Biochemist: The target is a bacterial DUF3797 domain-containing protein.

Target sequence: MNAMDFLRISPLINDCPNCSNQFVGNGEGTLEVDENIVKRTCKCGFNFEYDVNNGVSKKKIKQVIDEALNNL

Starting nanobody: EVQLVESGGGVVQPGGSLRLSCAASGFTLSEYHLSWVRQAPGKGPEWVSRITDGDGRQYYADSVKGRFTISRDNSKNTLYLQMNSLRPEDTALYYCARWLKGDDDDFSSSQGTLVTVSS

Structural biologist: Every structure and binding outcome here comes from computation, not from experiment.

Biochemist: Numbering sequentially along each chain, what does the nanobody substitution H33→N do?

Structural biologist: Predicted binding is greatly improved, and this variant becomes the current lead. Neither histidine nor asparagine holds a steady contact with the target, so the effect appears indirect. Elsewhere, binder K101 gains a hydrogen bond to target S20 and binder D105 a salt bridge with target K58, while binder R50 stops resting against target N14.

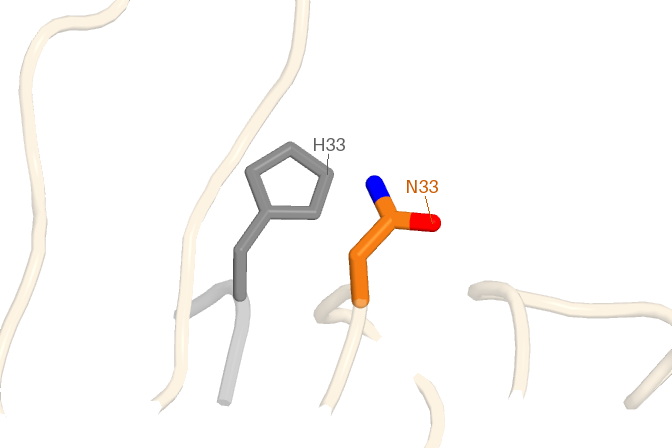
Binder H33→N, with the old side chain gray and the new one orange; target residues, blue in close-ups, are too distant to be drawn here. Dashes in these pictures mark polar contacts in a single prediction; the description keeps to bonds found in a majority of the models.

Biochemist: What happens with R50→T?

Structural biologist: It is a much poorer predicted binder. Arginine forms a salt bridge with target D15 and lies against target Q22, whereas with threonine the complex cannot be modelled reliably. A short, neutral side chain presumably supplies neither the reach nor the charge to pair with that aspartate.

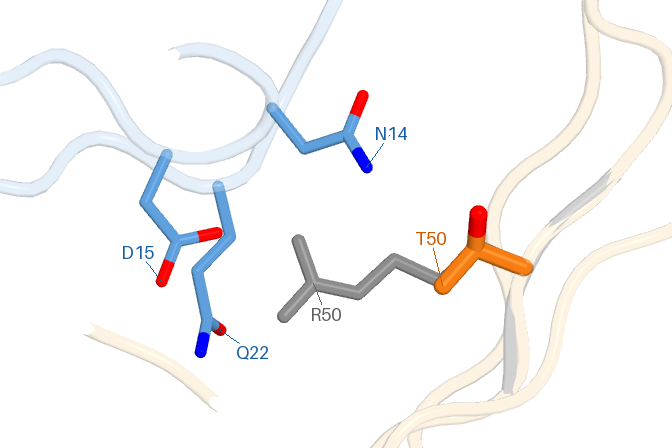
Binder R50→T, overlaid on the earlier design's pose, with target N14, D15 and Q22.

Biochemist: How about exchanging one aromatic for another, W99→Y?

Structural biologist: Predicted affinity is lower. Tyrosine keeps tryptophan's packing against target P11 and N14 and adds a hydrogen bond to the latter, and binder D62 gains one to the backbone of target N26. However, binder F107 loses contact with target P11. My inference is that the new polar bonds cannot replace the fit around the proline that the larger indole ring allows.

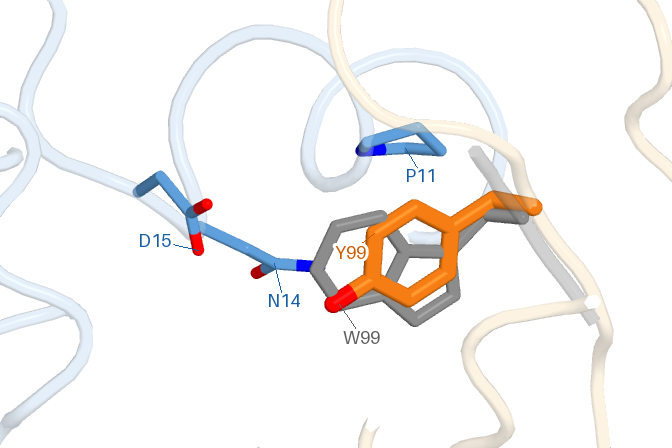
Binder W99→Y beside target P11, N14 and D15.

Biochemist: And lengthening an acidic side chain with D105→E?

Structural biologist: Predicted binding is essentially unchanged, so the current lead keeps aspartate. Either acid forms the salt bridge with target K58, whose flexible side chain can probably accommodate the extra methylene. The hydrogen bond from binder D62 to the backbone of target N26 appears here too, without evident benefit.

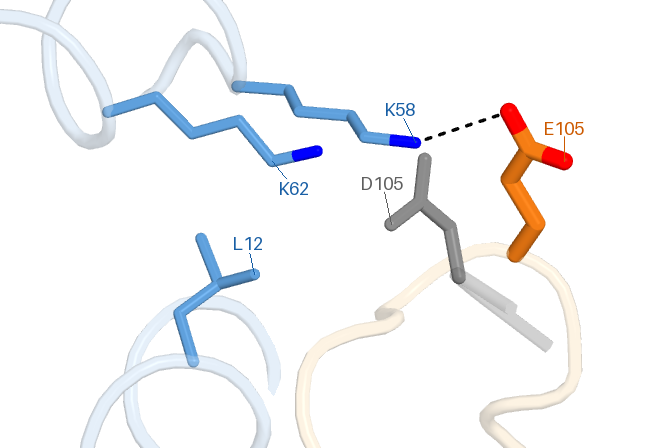
Binder D105→E with target L12, K58 and K62.

Biochemist: What does an aliphatic side chain do at 99, as in W99→L?

Structural biologist: It sharply reduces predicted binding. Where tryptophan covers target P11 and N14, the leucine variant has no dependable placement. Proline rings often stack well on aromatic faces, so hydrophobicity alone may be insufficient here.

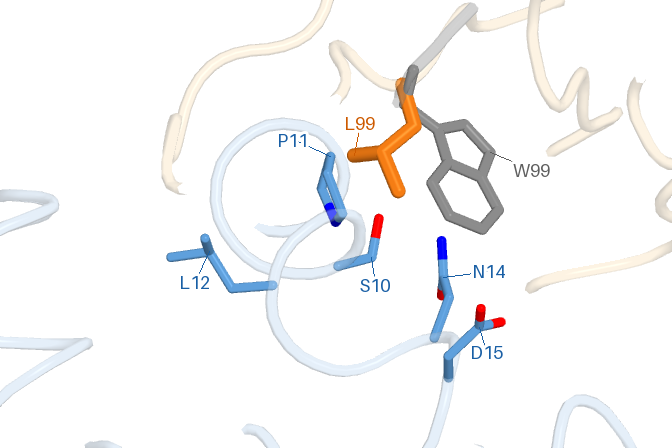
Binder W99→L, overlaid on the earlier design's pose, with target S10, P11, L12, N14 and D15.

Biochemist: And a small polar one, W99→S?

Structural biologist: Predicted affinity is far lower. The binding arrangement is too uncertain to assign contacts to serine. Its hydroxyl could in principle bond to target N14, but it offers very little of the surface that tryptophan lays against that residue and target P11.

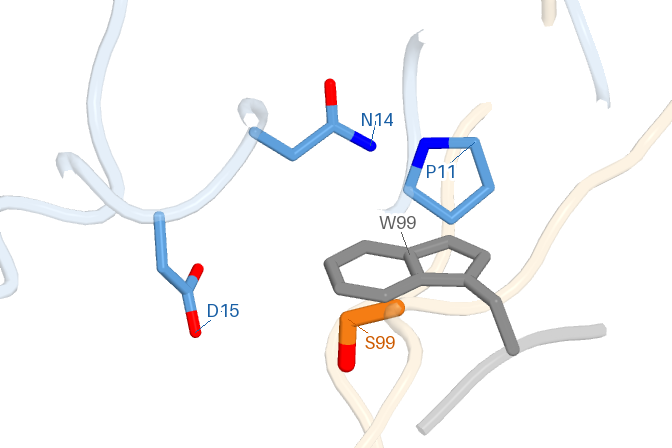
Binder W99→S near target P11, N14 and D15.

Biochemist: How does R50→Q fare?

Structural biologist: This variant is a much poorer predicted binder. Glutamine makes a hydrogen bond to target N14, but the salt bridge with target D15 and the packing against target Q22 are gone. A neutral hydrogen bond seems a poor exchange for that charge pair and packing.

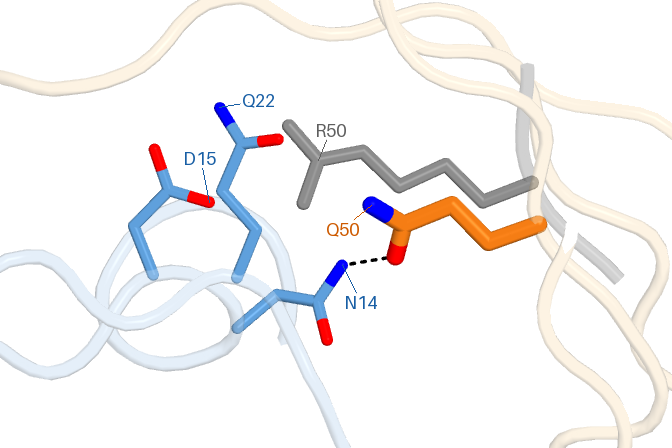
Binder R50→Q with target N14, D15 and Q22.

Biochemist: What about phenylalanine, W99→F?

Structural biologist: Predicted binding is greatly reduced, and no trustworthy arrangement emerges to replace tryptophan's contacts with target P11 and N14. Aromatic character alone is apparently not enough. Tyrosine may lose less because its hydrogen bond partly offsets the smaller ring, an option phenylalanine lacks.

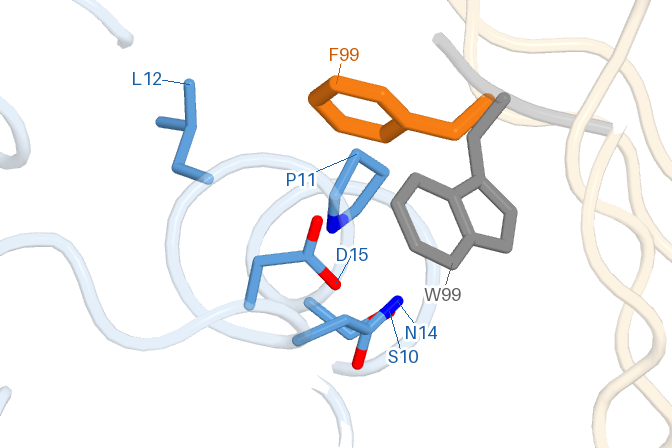
Binder W99→F, overlaid on the earlier design's pose, with target S10, P11, L12, N14 and D15.

Biochemist: Suppose position 50 takes another positive residue, R50→K?

Structural biologist: Predicted affinity is lower, though the drop is smaller than with threonine or glutamine. Lysine retains the salt bridge with target D15 and the packing on target Q22, and adds a hydrogen bond to that glutamine's backbone. This supports a role for charge, but the contacts don't explain why arginine is preferred.

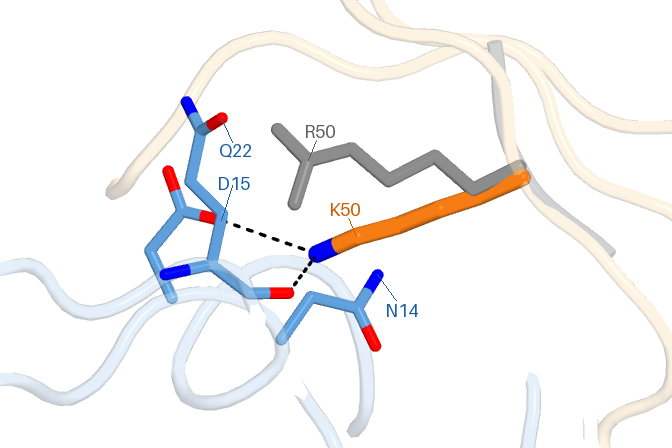
Binder R50→K beside target N14, D15 and Q22.

Biochemist: What is the effect of F107→L?

Structural biologist: The variant is a far poorer predicted binder. Phenylalanine sits against L7, R8 and P11 on a helical part of the target. With leucine the nanobody cannot be positioned with confidence, so there are no new contacts to show what is unfavorable.

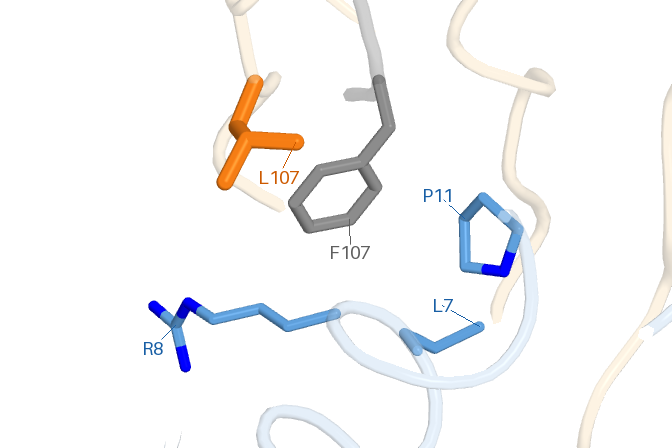
Binder F107→L, overlaid on the earlier design's pose, with target L7, R8 and P11.

Biochemist: And Y59→N?

Structural biologist: Predicted binding stays about the same, and tyrosine is retained. It hydrogen-bonds to Q22 in a target loop and lies against both Q22 and F23. Asparagine gives up target Q22 but keeps F23 and bonds to the backbone of V24, while binder D104 gains contact with target L12. These gains and losses may roughly cancel.

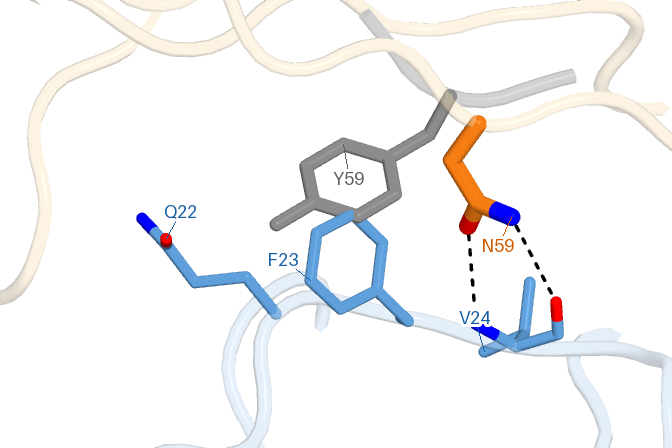
Binder Y59→N with target Q22, F23 and V24.

Biochemist: How does valine do at 107, F107→V?

Structural biologist: Predicted binding is improved, so V107 joins N33 in the current lead. Valine keeps contact with target L7 and P11 but not R8. Binder A97 takes over from binder Y95 against target L7, and binder D62 now touches target G25 and bonds to the backbone of target N26. The compact, beta-branched side chain may let the surfaces settle together differently. Given leucine's result, shape seems to matter beyond simply being smaller than phenylalanine.

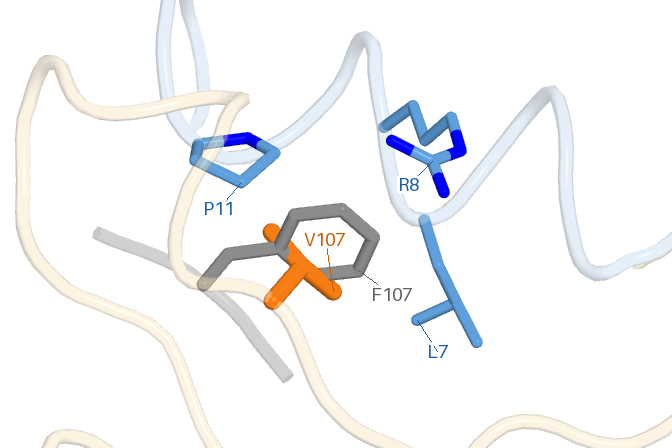
Binder F107→V beside target L7, R8 and P11.

Biochemist: On that background, what does Y59→K do?

Structural biologist: It lowers predicted affinity greatly. Tyrosine's contacts with target Q22 and F23 give way to a complex with no reliable geometry. A flexible, charged side chain may suit this loop less well than neutral tyrosine or asparagine, though that is tentative.

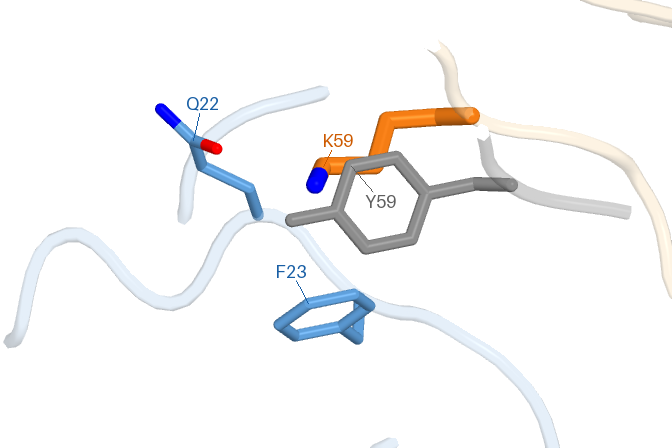
Binder Y59→K with target Q22 and F23.

Biochemist: What about adding a methyl group with G102→A?

Structural biologist: Predicted binding is strongly reduced. Glycine makes a backbone-to-backbone hydrogen bond with target P11, whereas alanine's backbone bonds to target K58 and K62. The backbone of binder D104 also picks up target K58, and binder V107 meets target R8. Meanwhile binder P45, W47 and D62 lose their packing on target N2, V24 and G25, respectively. Such widespread changes suggest that glycine permits a loop shape or close approach that helps seat the whole nanobody.

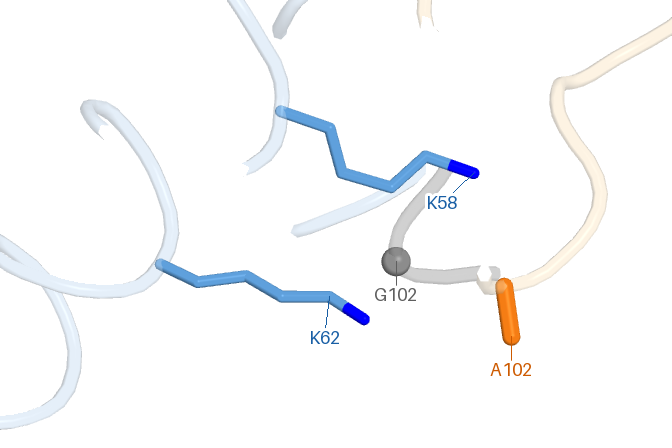
Binder G102→A, with the old binder overlaid on the new pose, near target K58 and K62.

Biochemist: And the substitution D104→S?

Structural biologist: It gives a better predicted binder and is carried into the current lead alongside N33 and V107. Aspartate lies against target L12 and K58, without a salt bridge to the lysine, while serine touches only L12. A small neutral residue is plausibly easier to place beside leucine than a carboxylate, which is costly to strip of water.

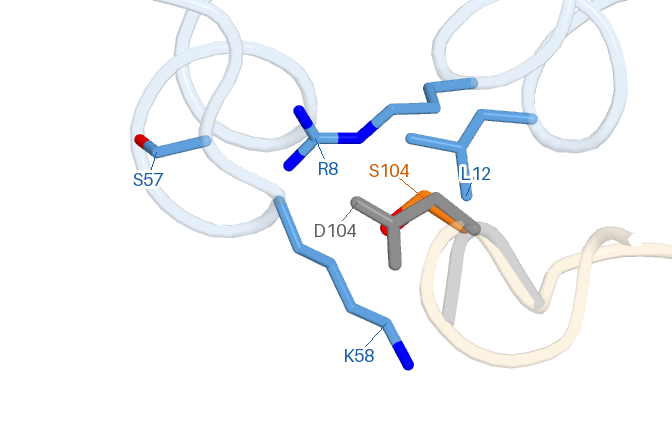
Binder D104→S with target R8, L12, S57 and K58.

Biochemist: What comes of R50→N?

Structural biologist: Predicted affinity is much lower. Like glutamine, asparagine hydrogen-bonds to target N14 and forfeits both the salt bridge with target D15 and the contact with target Q22. That again points to a need for length and positive charge.

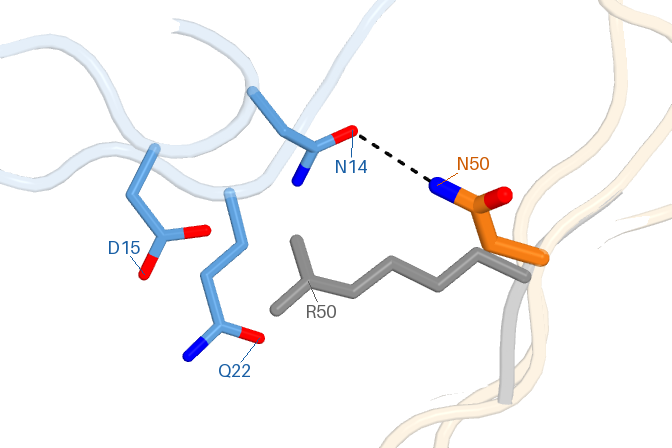
Binder R50→N near target N14, D15 and Q22.

Biochemist: How about removing a methyl group with T52→S?

Structural biologist: Predicted binding is effectively unchanged, so threonine stays. It only grazes target Q22, whereas serine forms a hydrogen bond to that residue, as does binder R50 in this variant. Such bonds may bring little net gain when they merely replace bonds to water.

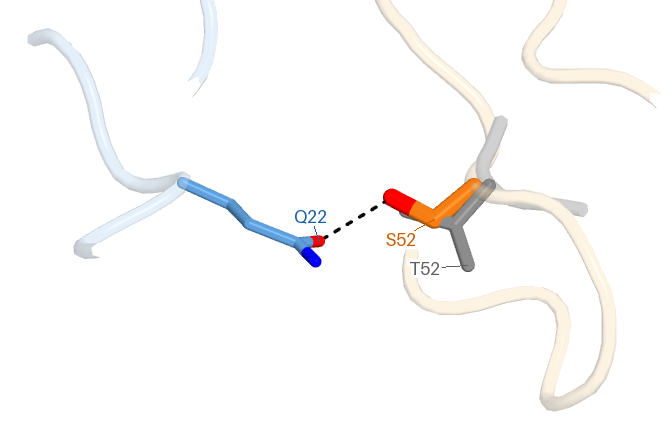
Binder T52→S beside target Q22.

Biochemist: What does Y59→K do now that the binder carries S104?

Structural biologist: It is a poorer predicted binder than the current lead, though the penalty is milder than on the earlier background. Lysine rests against target F23 but loses tyrosine's hydrogen bond and packing with target Q22, and binder P45 loses contact with target N2. Asparagine also gives up target Q22 at no clear cost, so the difference may be that lysine makes no replacement bond to the backbone of target V24.

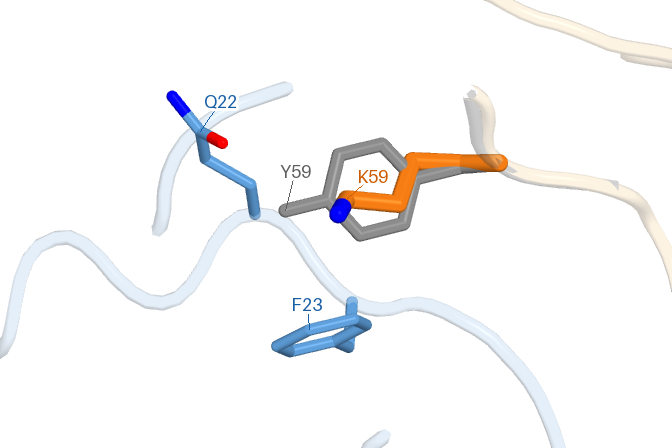
Binder Y59→K near target Q22 and F23.

Biochemist: Which design comes out best overall?

Structural biologist: The one combining H33→N, F107→V and D104→S. It is a far better predicted binder than the starting nanobody, and its interface is modelled with confidence.

Its sequence is: EVQLVESGGGVVQPGGSLRLSCAASGFTLSEYNLSWVRQAPGKGPEWVSRITDGDGRQYYADSVKGRFTISRDNSKNTLYLQMNSLRPEDTALYYCARWLKGDSDDVSSSQGTLVTVSS

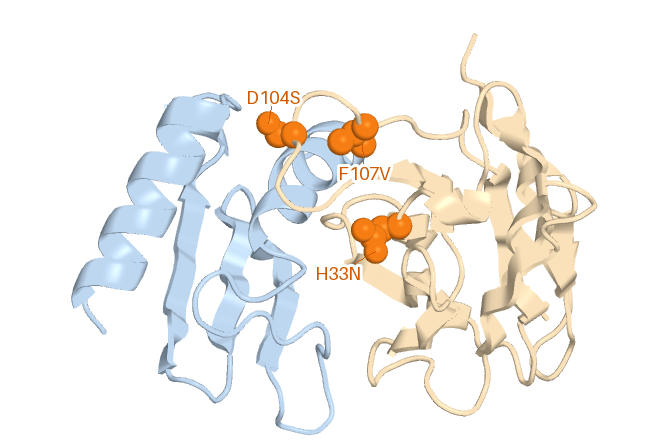
The whole final complex, with the target pale blue, the binder pale orange and the side chains that differ from the start as orange spheres.

Biochemist: So what does this target want from a binder?

Structural biologist: The predictions favor largely hydrophobic cover for its N-terminal helical region and nearby strand residues. Binder V37, P45, W47, Y95, A97 and S109 together cover target A3, M4, F6, L7, L31 and V33, although no substitution tests those positions. At binder 107, against target L7, compact valine is preferred to phenylalanine, and leucine is strongly disfavored.

The clearest predicted preferences are for arginine at binder 50, reaching target D15 and Q22, and tryptophan at binder 99, spanning target P11 and N14. Lysine and tyrosine, respectively, are only partial stand-ins. Neutral replacements at 50 and phenylalanine, leucine or serine at 99 are best avoided.

Elsewhere on the binder, the predictions favor glycine over alanine at 102, where the backbone meets target P11, and small, neutral serine at 104, beside target L12. Either acid serves at 105, and asparagine beats histidine at 33, apparently indirectly. Position 59 accepts tyrosine or asparagine, each touching target F23 and hydrogen-bonding to its loop, but disfavors lysine. An added hydrogen bond is no assurance of higher predicted affinity, especially when it comes at the expense of the salt bridge at 50 or the broad ring at 99.